Scientist: The surface this binder covers is a methionine-rich patch and an adjoining stretch of sheet on PTS glucose transporter subunit IIA from Erysipelotrichaceae. The binder is a helical miniprotein of 68 residues.

The target sequence is MLNLFKKEIQICSPVAGRTQNIESVNDPMFSQKMMGDGIAISPSEGKFYAVESGVLSAFFPTMHAYGITCDNGVEILVHLGIDTVNANGNGFTSTKKQGDRIEKGDLIITVDLDNLKQTYDMTTMVVITNLNNKTIIKKNIDQNVTHSDTILTLK

The starting binder is NKLLDRVIAELRPIIDDPKETIAKVKELQAELPKEDVSEADRAETAKFLDLFEELSAMKVPMVEVNNQ

Backbone model:
Amino acid sequence: MLNLFKKEIQICSPVAGRTQNIESVNDPMFSQKMMGDGIAISPSEGKFYAVESGVLSAFFPTMHAYGITCDNGVEILVHLGIDTVNANGNGFTSTKKQGDRIEKGDLIITVDLDNLKQTYDMTTMVVITNLNNKTIIKKNIDQNVTHSDTILTLK
Amino acid sequence: NKLLDRVIAELRPIIDDPKETIAKVKELQAELPKEDVSEADRAETAKFLDLFEELSAMKVPMVEVNNQ
């Protein structure tokens, strides 16, 4: 009996921290889901990882956001903090570039979290910018997570 | 900020079409200086539109927006 159920897709947290509803983010771009539905994380560490395997289809020069076109066709944006484009890449480092093939759990961006938090709200948003006909069936809200923990389940 | 609320309402029906979204954002940016609103509301709305344009450009196929 092949494929008794539709395959669930599990999206991992990009960062260690505490999850919260996207609606609670202090930025209407995200809280009103203008970039898509998703989840937010208040980070406790400064290492940000690939949430799924695919292609790093968007990588901002200022490194405050990255986008993955997943192998399953889902497109995901990870946005590091609020208004962090204004840091102009200060406090961000990466060995990755746009177009790179990435695997779930690969390190994408490292930030100096303690320094950035002095100026910026570092709440990080994970939003599904293209659901590819899937539905978010579970959000792991109000939990402490690491980058290996599932925060969104799609089906 | 009633201006931002209106801008969001105008963009929401088209957010799944990145090319249409980007075109609408540029139209809204061009009209923004003409709005009869406080400078604070105008600035907040301008910031929203700038960020929305930047993030929406990610959703357009790379070959169309990338001049590699």

Colleague: All the structures and effects on binding here come from prediction, not laboratory measurement. The binder's first helix lies against target Q32 and M34, while its third runs across target P28, M29, M35 and F60.

Scientist: Is the L4->G + R12->M variant a poorer binder than the starting design?

Colleague: Yes, it is predicted to be far poorer. Binder L4 only grazes target P28, but R12 hydrogen-bonds to the side chain and backbone of target Q32 and rests on M34. The variant has no reliable placement. Methionine cannot replace those bonds and glycine may loosen the helix, so either could contribute.

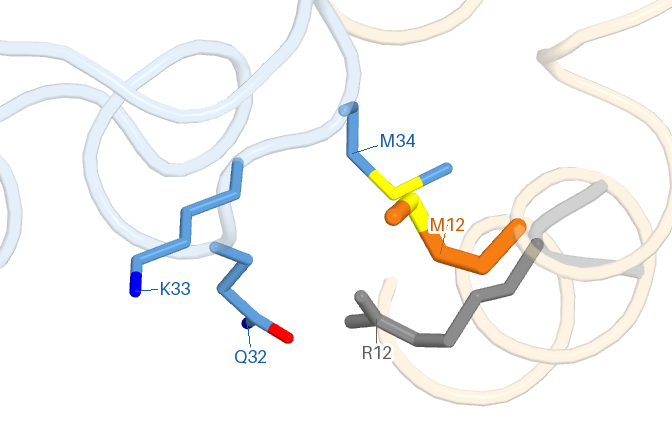
R12->M near target Q32, K33 and M34, overlaid on the starting pose, with the old side chain gray, the new one orange and target residues blue. Each close-up shows one of several predicted models, with close polar atoms joined by dashes; the text follows the consensus of the predictions, so the two can differ.

Scientist: What is your verdict on L51->I + F52->D: help, hindrance or neither?

Colleague: A predicted hindrance. Binder L51 leans on target M29, and F52 sits against M29, M34 and M35. The variant's position becomes uncertain. A charge among methionines is probably costly, though isoleucine may share the blame.

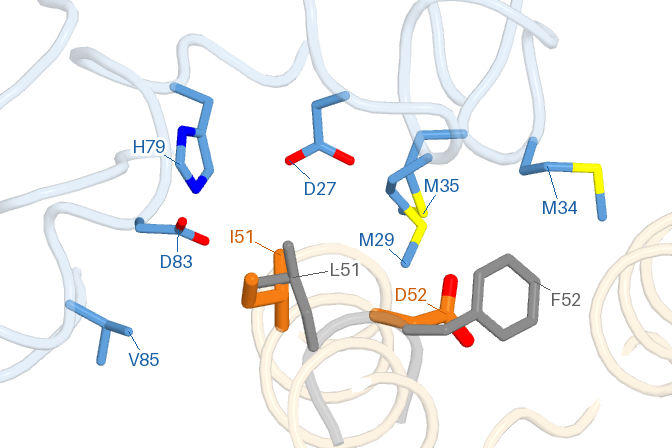
L51->I + F52->D overlaid on the starting pose, near target M29, M34 and M35.

Scientist: What's the likely effect of F52->M alone?

Colleague: A predicted loss in binding, again without a dependable pose. Methionine is still hydrophobic, which suggests that the target's three methionines favor the broad, rigid face of the phenyl ring.

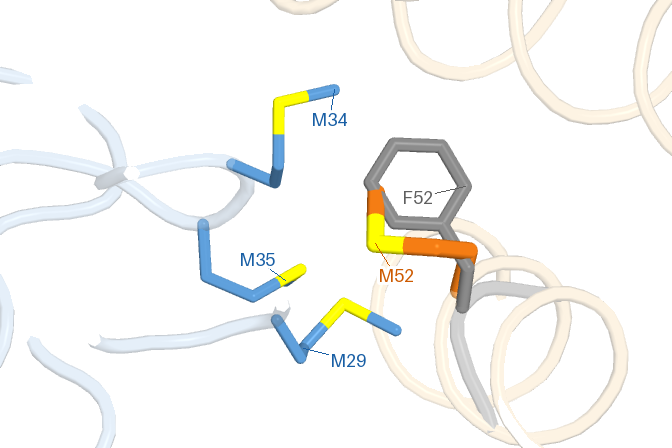
F52->M overlaid on the starting pose, beside target M29, M34 and M35.

Scientist: Imagine changing only R12->A. How would affinity compare?

Colleague: Predicted affinity is far lower, and the binder finds no convincing placement. Alanine can neither hydrogen-bond through its side chain to target Q32 nor reach far toward M34. This time the loss belongs to position 12 alone.

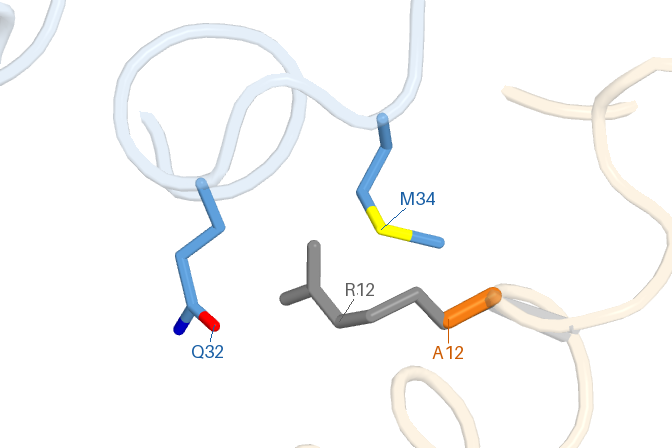
R12->A overlaid on the starting pose, with target Q32 and M34.

Scientist: How do you rate K47->L?

Colleague: Harmful, the prediction says. Binder K47 lies against target D83 and forms a salt bridge with it. Leucine has no charge to offer, which may be why the pose becomes doubtful.

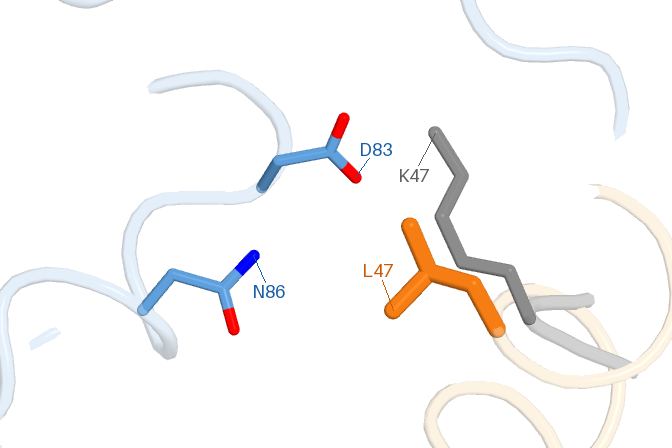
K47->L with target D83 and N86.

Scientist: Is the L11->V + F48->L version a better binder than the best design so far?

Colleague: No, it is computed to be poorer, with no settled pose. Binder L11 just brushes target M34, whereas F48 covers P28, M29 and M34. Smaller side chains plausibly leave gaps, but their effects cannot be separated.

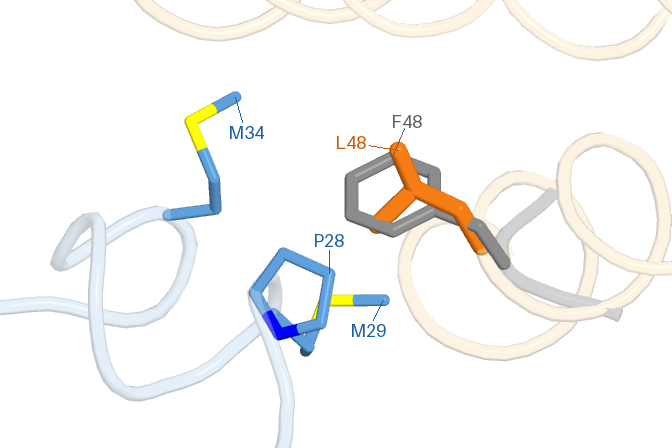
F48->L overlaid on the starting pose, near target P28, M29 and M34.

Scientist: Is L11->P a poorer binder?

Colleague: Yes, poorer by prediction, and its placement is uncertain. Binder L11 has only that faint contact with target M34 to lose, so proline more likely does its harm by distorting the first helix.

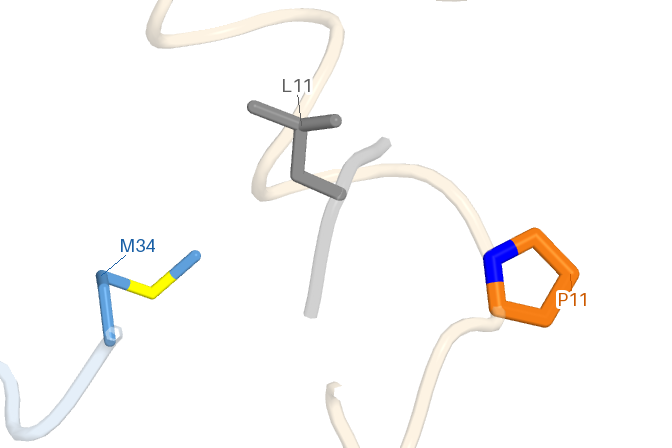
L11->P overlaid on the starting pose, beside target M34.

Scientist: Does S56->D + M58->E help, hinder or neither?

Colleague: It is expected to hinder. Binder S56 skims target M35, and binder M58 nestles against target A58, F60 and L77. No trustworthy pose remains, perhaps because two acids now face nonpolar surface.

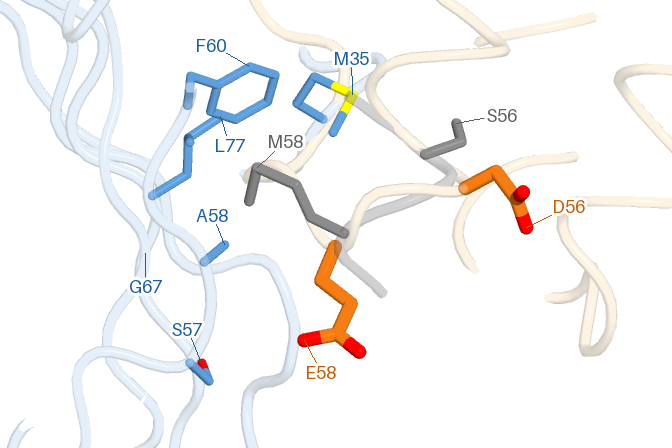
S56->D + M58->E overlaid on the starting pose, near target M35, A58, F60 and L77.

Scientist: What is K59->S likely to do?

Colleague: No real change in binding is predicted. Binder K59 rests on target T129, while serine only brushes E75, so the lysine's contact seems dispensable here. The starting design remains the best design so far.

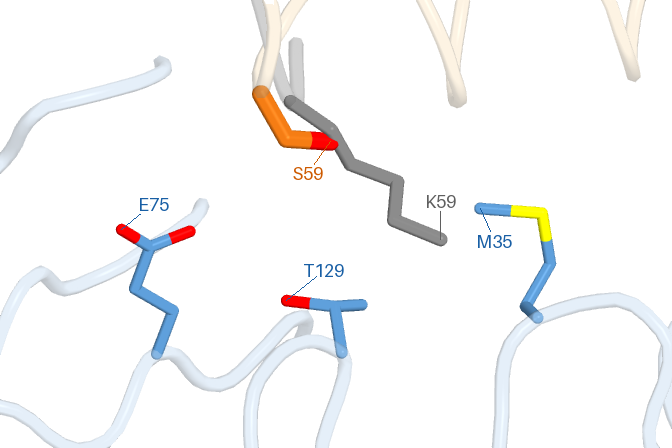
K59->S with target M35, E75 and T129.

Scientist: Suppose the only differences are I15->K + L51->Q. How does affinity compare?

Colleague: Predicted affinity is far higher, and both mutations carry forward. In a binder loop, I15 grazes target K33 and M34, whereas lysine lies properly against M34. Glutamine at 51 keeps the contact with target M29. Both offer a carbon stem for packing and a polar tip, which may suit the patch's edge, but neither can take sole credit. The gain comes although binder K47 stops packing against target D83, and L55 against F30 and L77.

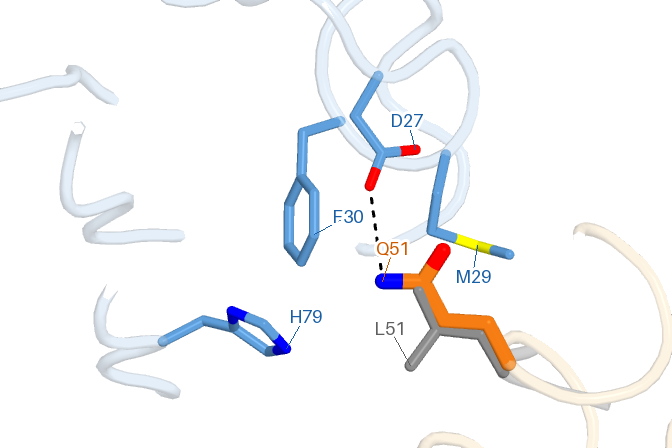
L51->Q with target D27, M29, F30 and H79.

Scientist: On that new background, how do you rate Q51->I + F52->L?

Colleague: Very harmful, going by the prediction. Binder Q51 touches target M29 and F52 spans all three methionines, but the variant has no reliable pose. Losing the ring fits the earlier results, and losing the polar glutamine may add to the damage.

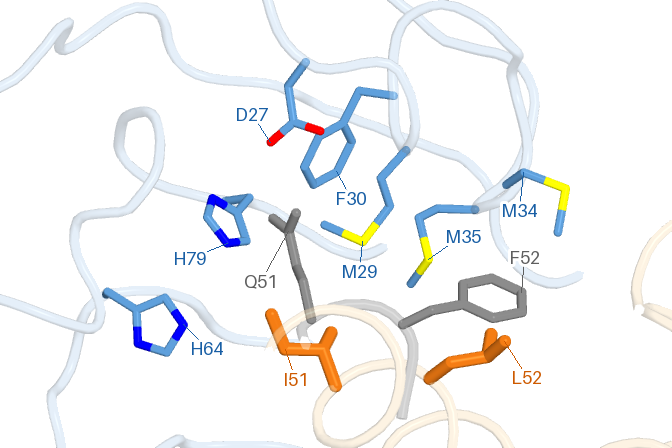
Q51->I + F52->L near target D27, M29, M34 and M35.

Scientist: Is R12->H + L55->F a better binder than the best design so far?

Colleague: No, it is modelled as far poorer. Histidine still meets target M34 but loses the hydrogen bonds to Q32. Phenylalanine at binder 55 keeps target M35 and trades F60 and H79 for L77. Binder F48 picks up M34, while Q51 leaves M29. The missing bonds are a plausible cause, though the bulkier residue at 55 may matter too.

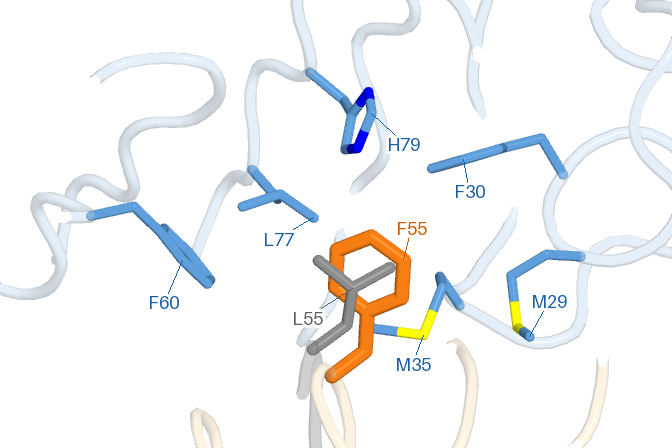
L55->F with target M35, F60, L77 and H79.

Scientist: Is F48->V a poorer binder?

Colleague: Yes, far poorer in the prediction. Binder F48 covers target P28 and M29, while valine makes no lasting contact, presumably being too short. Binder F52 also loses target M35, and renewed packing of K47 on target D83 does not compensate.

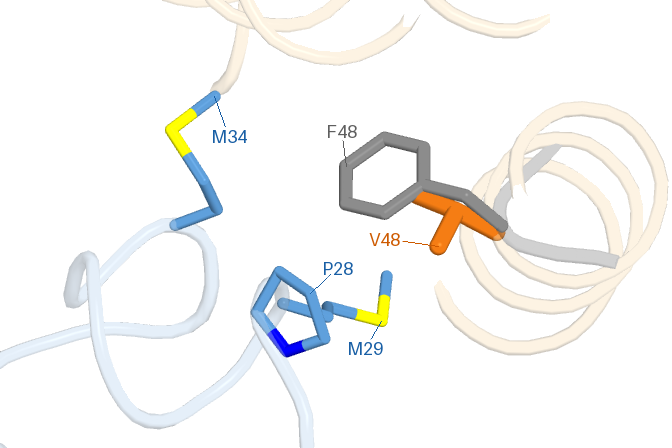
F48->V with target P28, M29 and M34.

Scientist: Your verdict on L11->I?

Colleague: A predicted hindrance. Isoleucine actually sits more firmly against target M34 than leucine does, so the contacts don't explain this one.

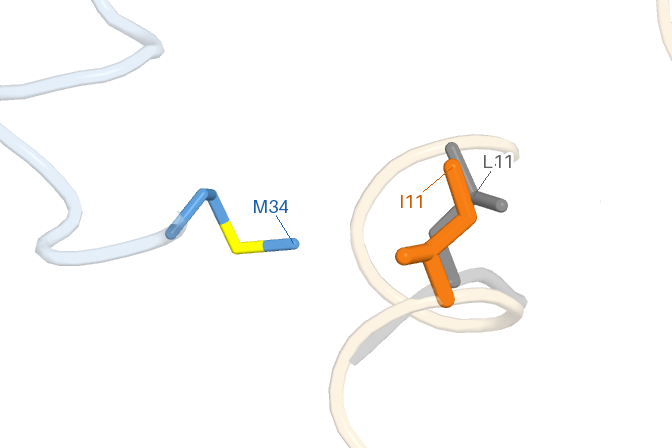
L11->I beside target M34.

Scientist: What's the likely effect of F52->M + E54->F?

Colleague: Predicted binding is weaker. Methionine at binder 52 keeps target M29 and M34 but misses M35. Phenylalanine at 54 meets target F60, as glutamate already does, while binder L55 loses F60. F52->M alone is unfavorable in the starting design, so the effect of the new ring is unclear.

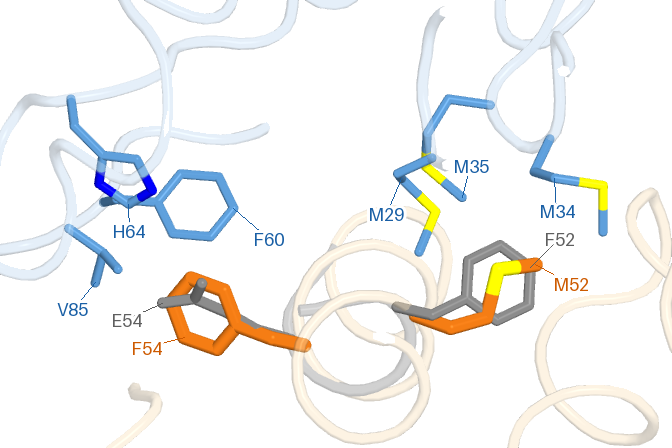
F52->M + E54->F with target M29, M34, M35 and F60.

Scientist: Picture a version differing only by V63->Q. How does its affinity compare?

Colleague: It is predicted to be far higher, so this becomes the best design so far. Late in the binder's third helix, V63 has no persistent target contact, and glutamine merely grazes target E75. However, binder M58 gains target A65 and Y66, and binder K59 gains M35. Glutamine favors helices more than valine does, so it may help this end settle onto the sheet.

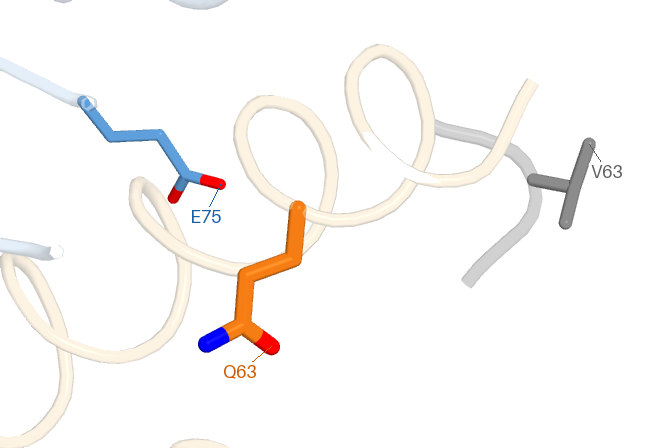
V63->Q near target E75, with the old binder overlaid on the new pose.

Scientist: How do you rate I8->W + F52->Y?

Colleague: Harmful, according to the prediction. Tryptophan at binder 8 contacts target M34, as isoleucine does. Tyrosine at 52 keeps M29 and M35 but loses M34, which binder F48 picks up. Binder R12 loses both its hydrogen bonds to target Q32 and its contact with M34. Either larger side chain might be displacing the first helix.

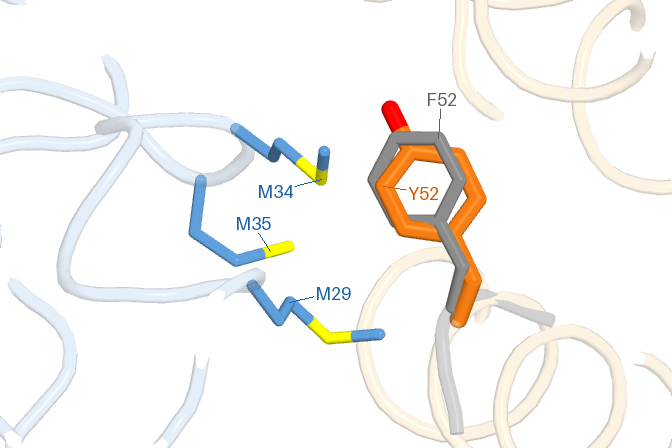
F52->Y with target M29, M34 and M35.

Scientist: Which design comes out best overall?

Colleague: The one carrying I15->K + L51->Q + V63->Q, which has a confidently modelled interface and is predicted to bind far better than the start.

Its sequence is NKLLDRVIAELRPIKDDPKETIAKVKELQAELPKEDVSEADRAETAKFLDQFEELSAMKVPMQEVNNQ

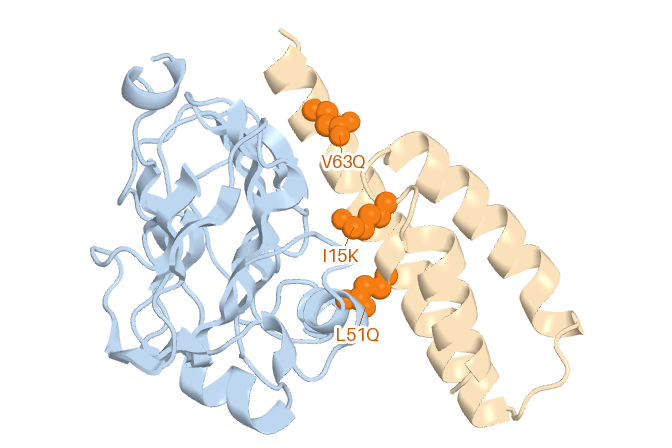
The whole final complex, with the target pale blue, the binder pale orange and side chains that differ from the start as orange spheres.

Scientist: So what does this target want from a binder?

Colleague: The predictions favor phenylalanines at binder 48 and 52 over target P28 and the methionines, arginine at 12 bonding to target Q32, and lysine at 47 paired with target D83. They favor lysine at 15 together with glutamine at 51, which in the final model hydrogen-bonds to target D27. Binder L55 and M58 supply nonpolar contact with the sheet, and glutamine is preferred to valine at 63. Nearby, binder M62, V65 and N66 reach the surface around target S57, T69 and E75, though none is varied here.

The predictions argue against shrinking either phenylalanine, giving up the arginine's hydrogen bonds, placing acids against nonpolar surface, or swapping binder L11 for proline or isoleucine.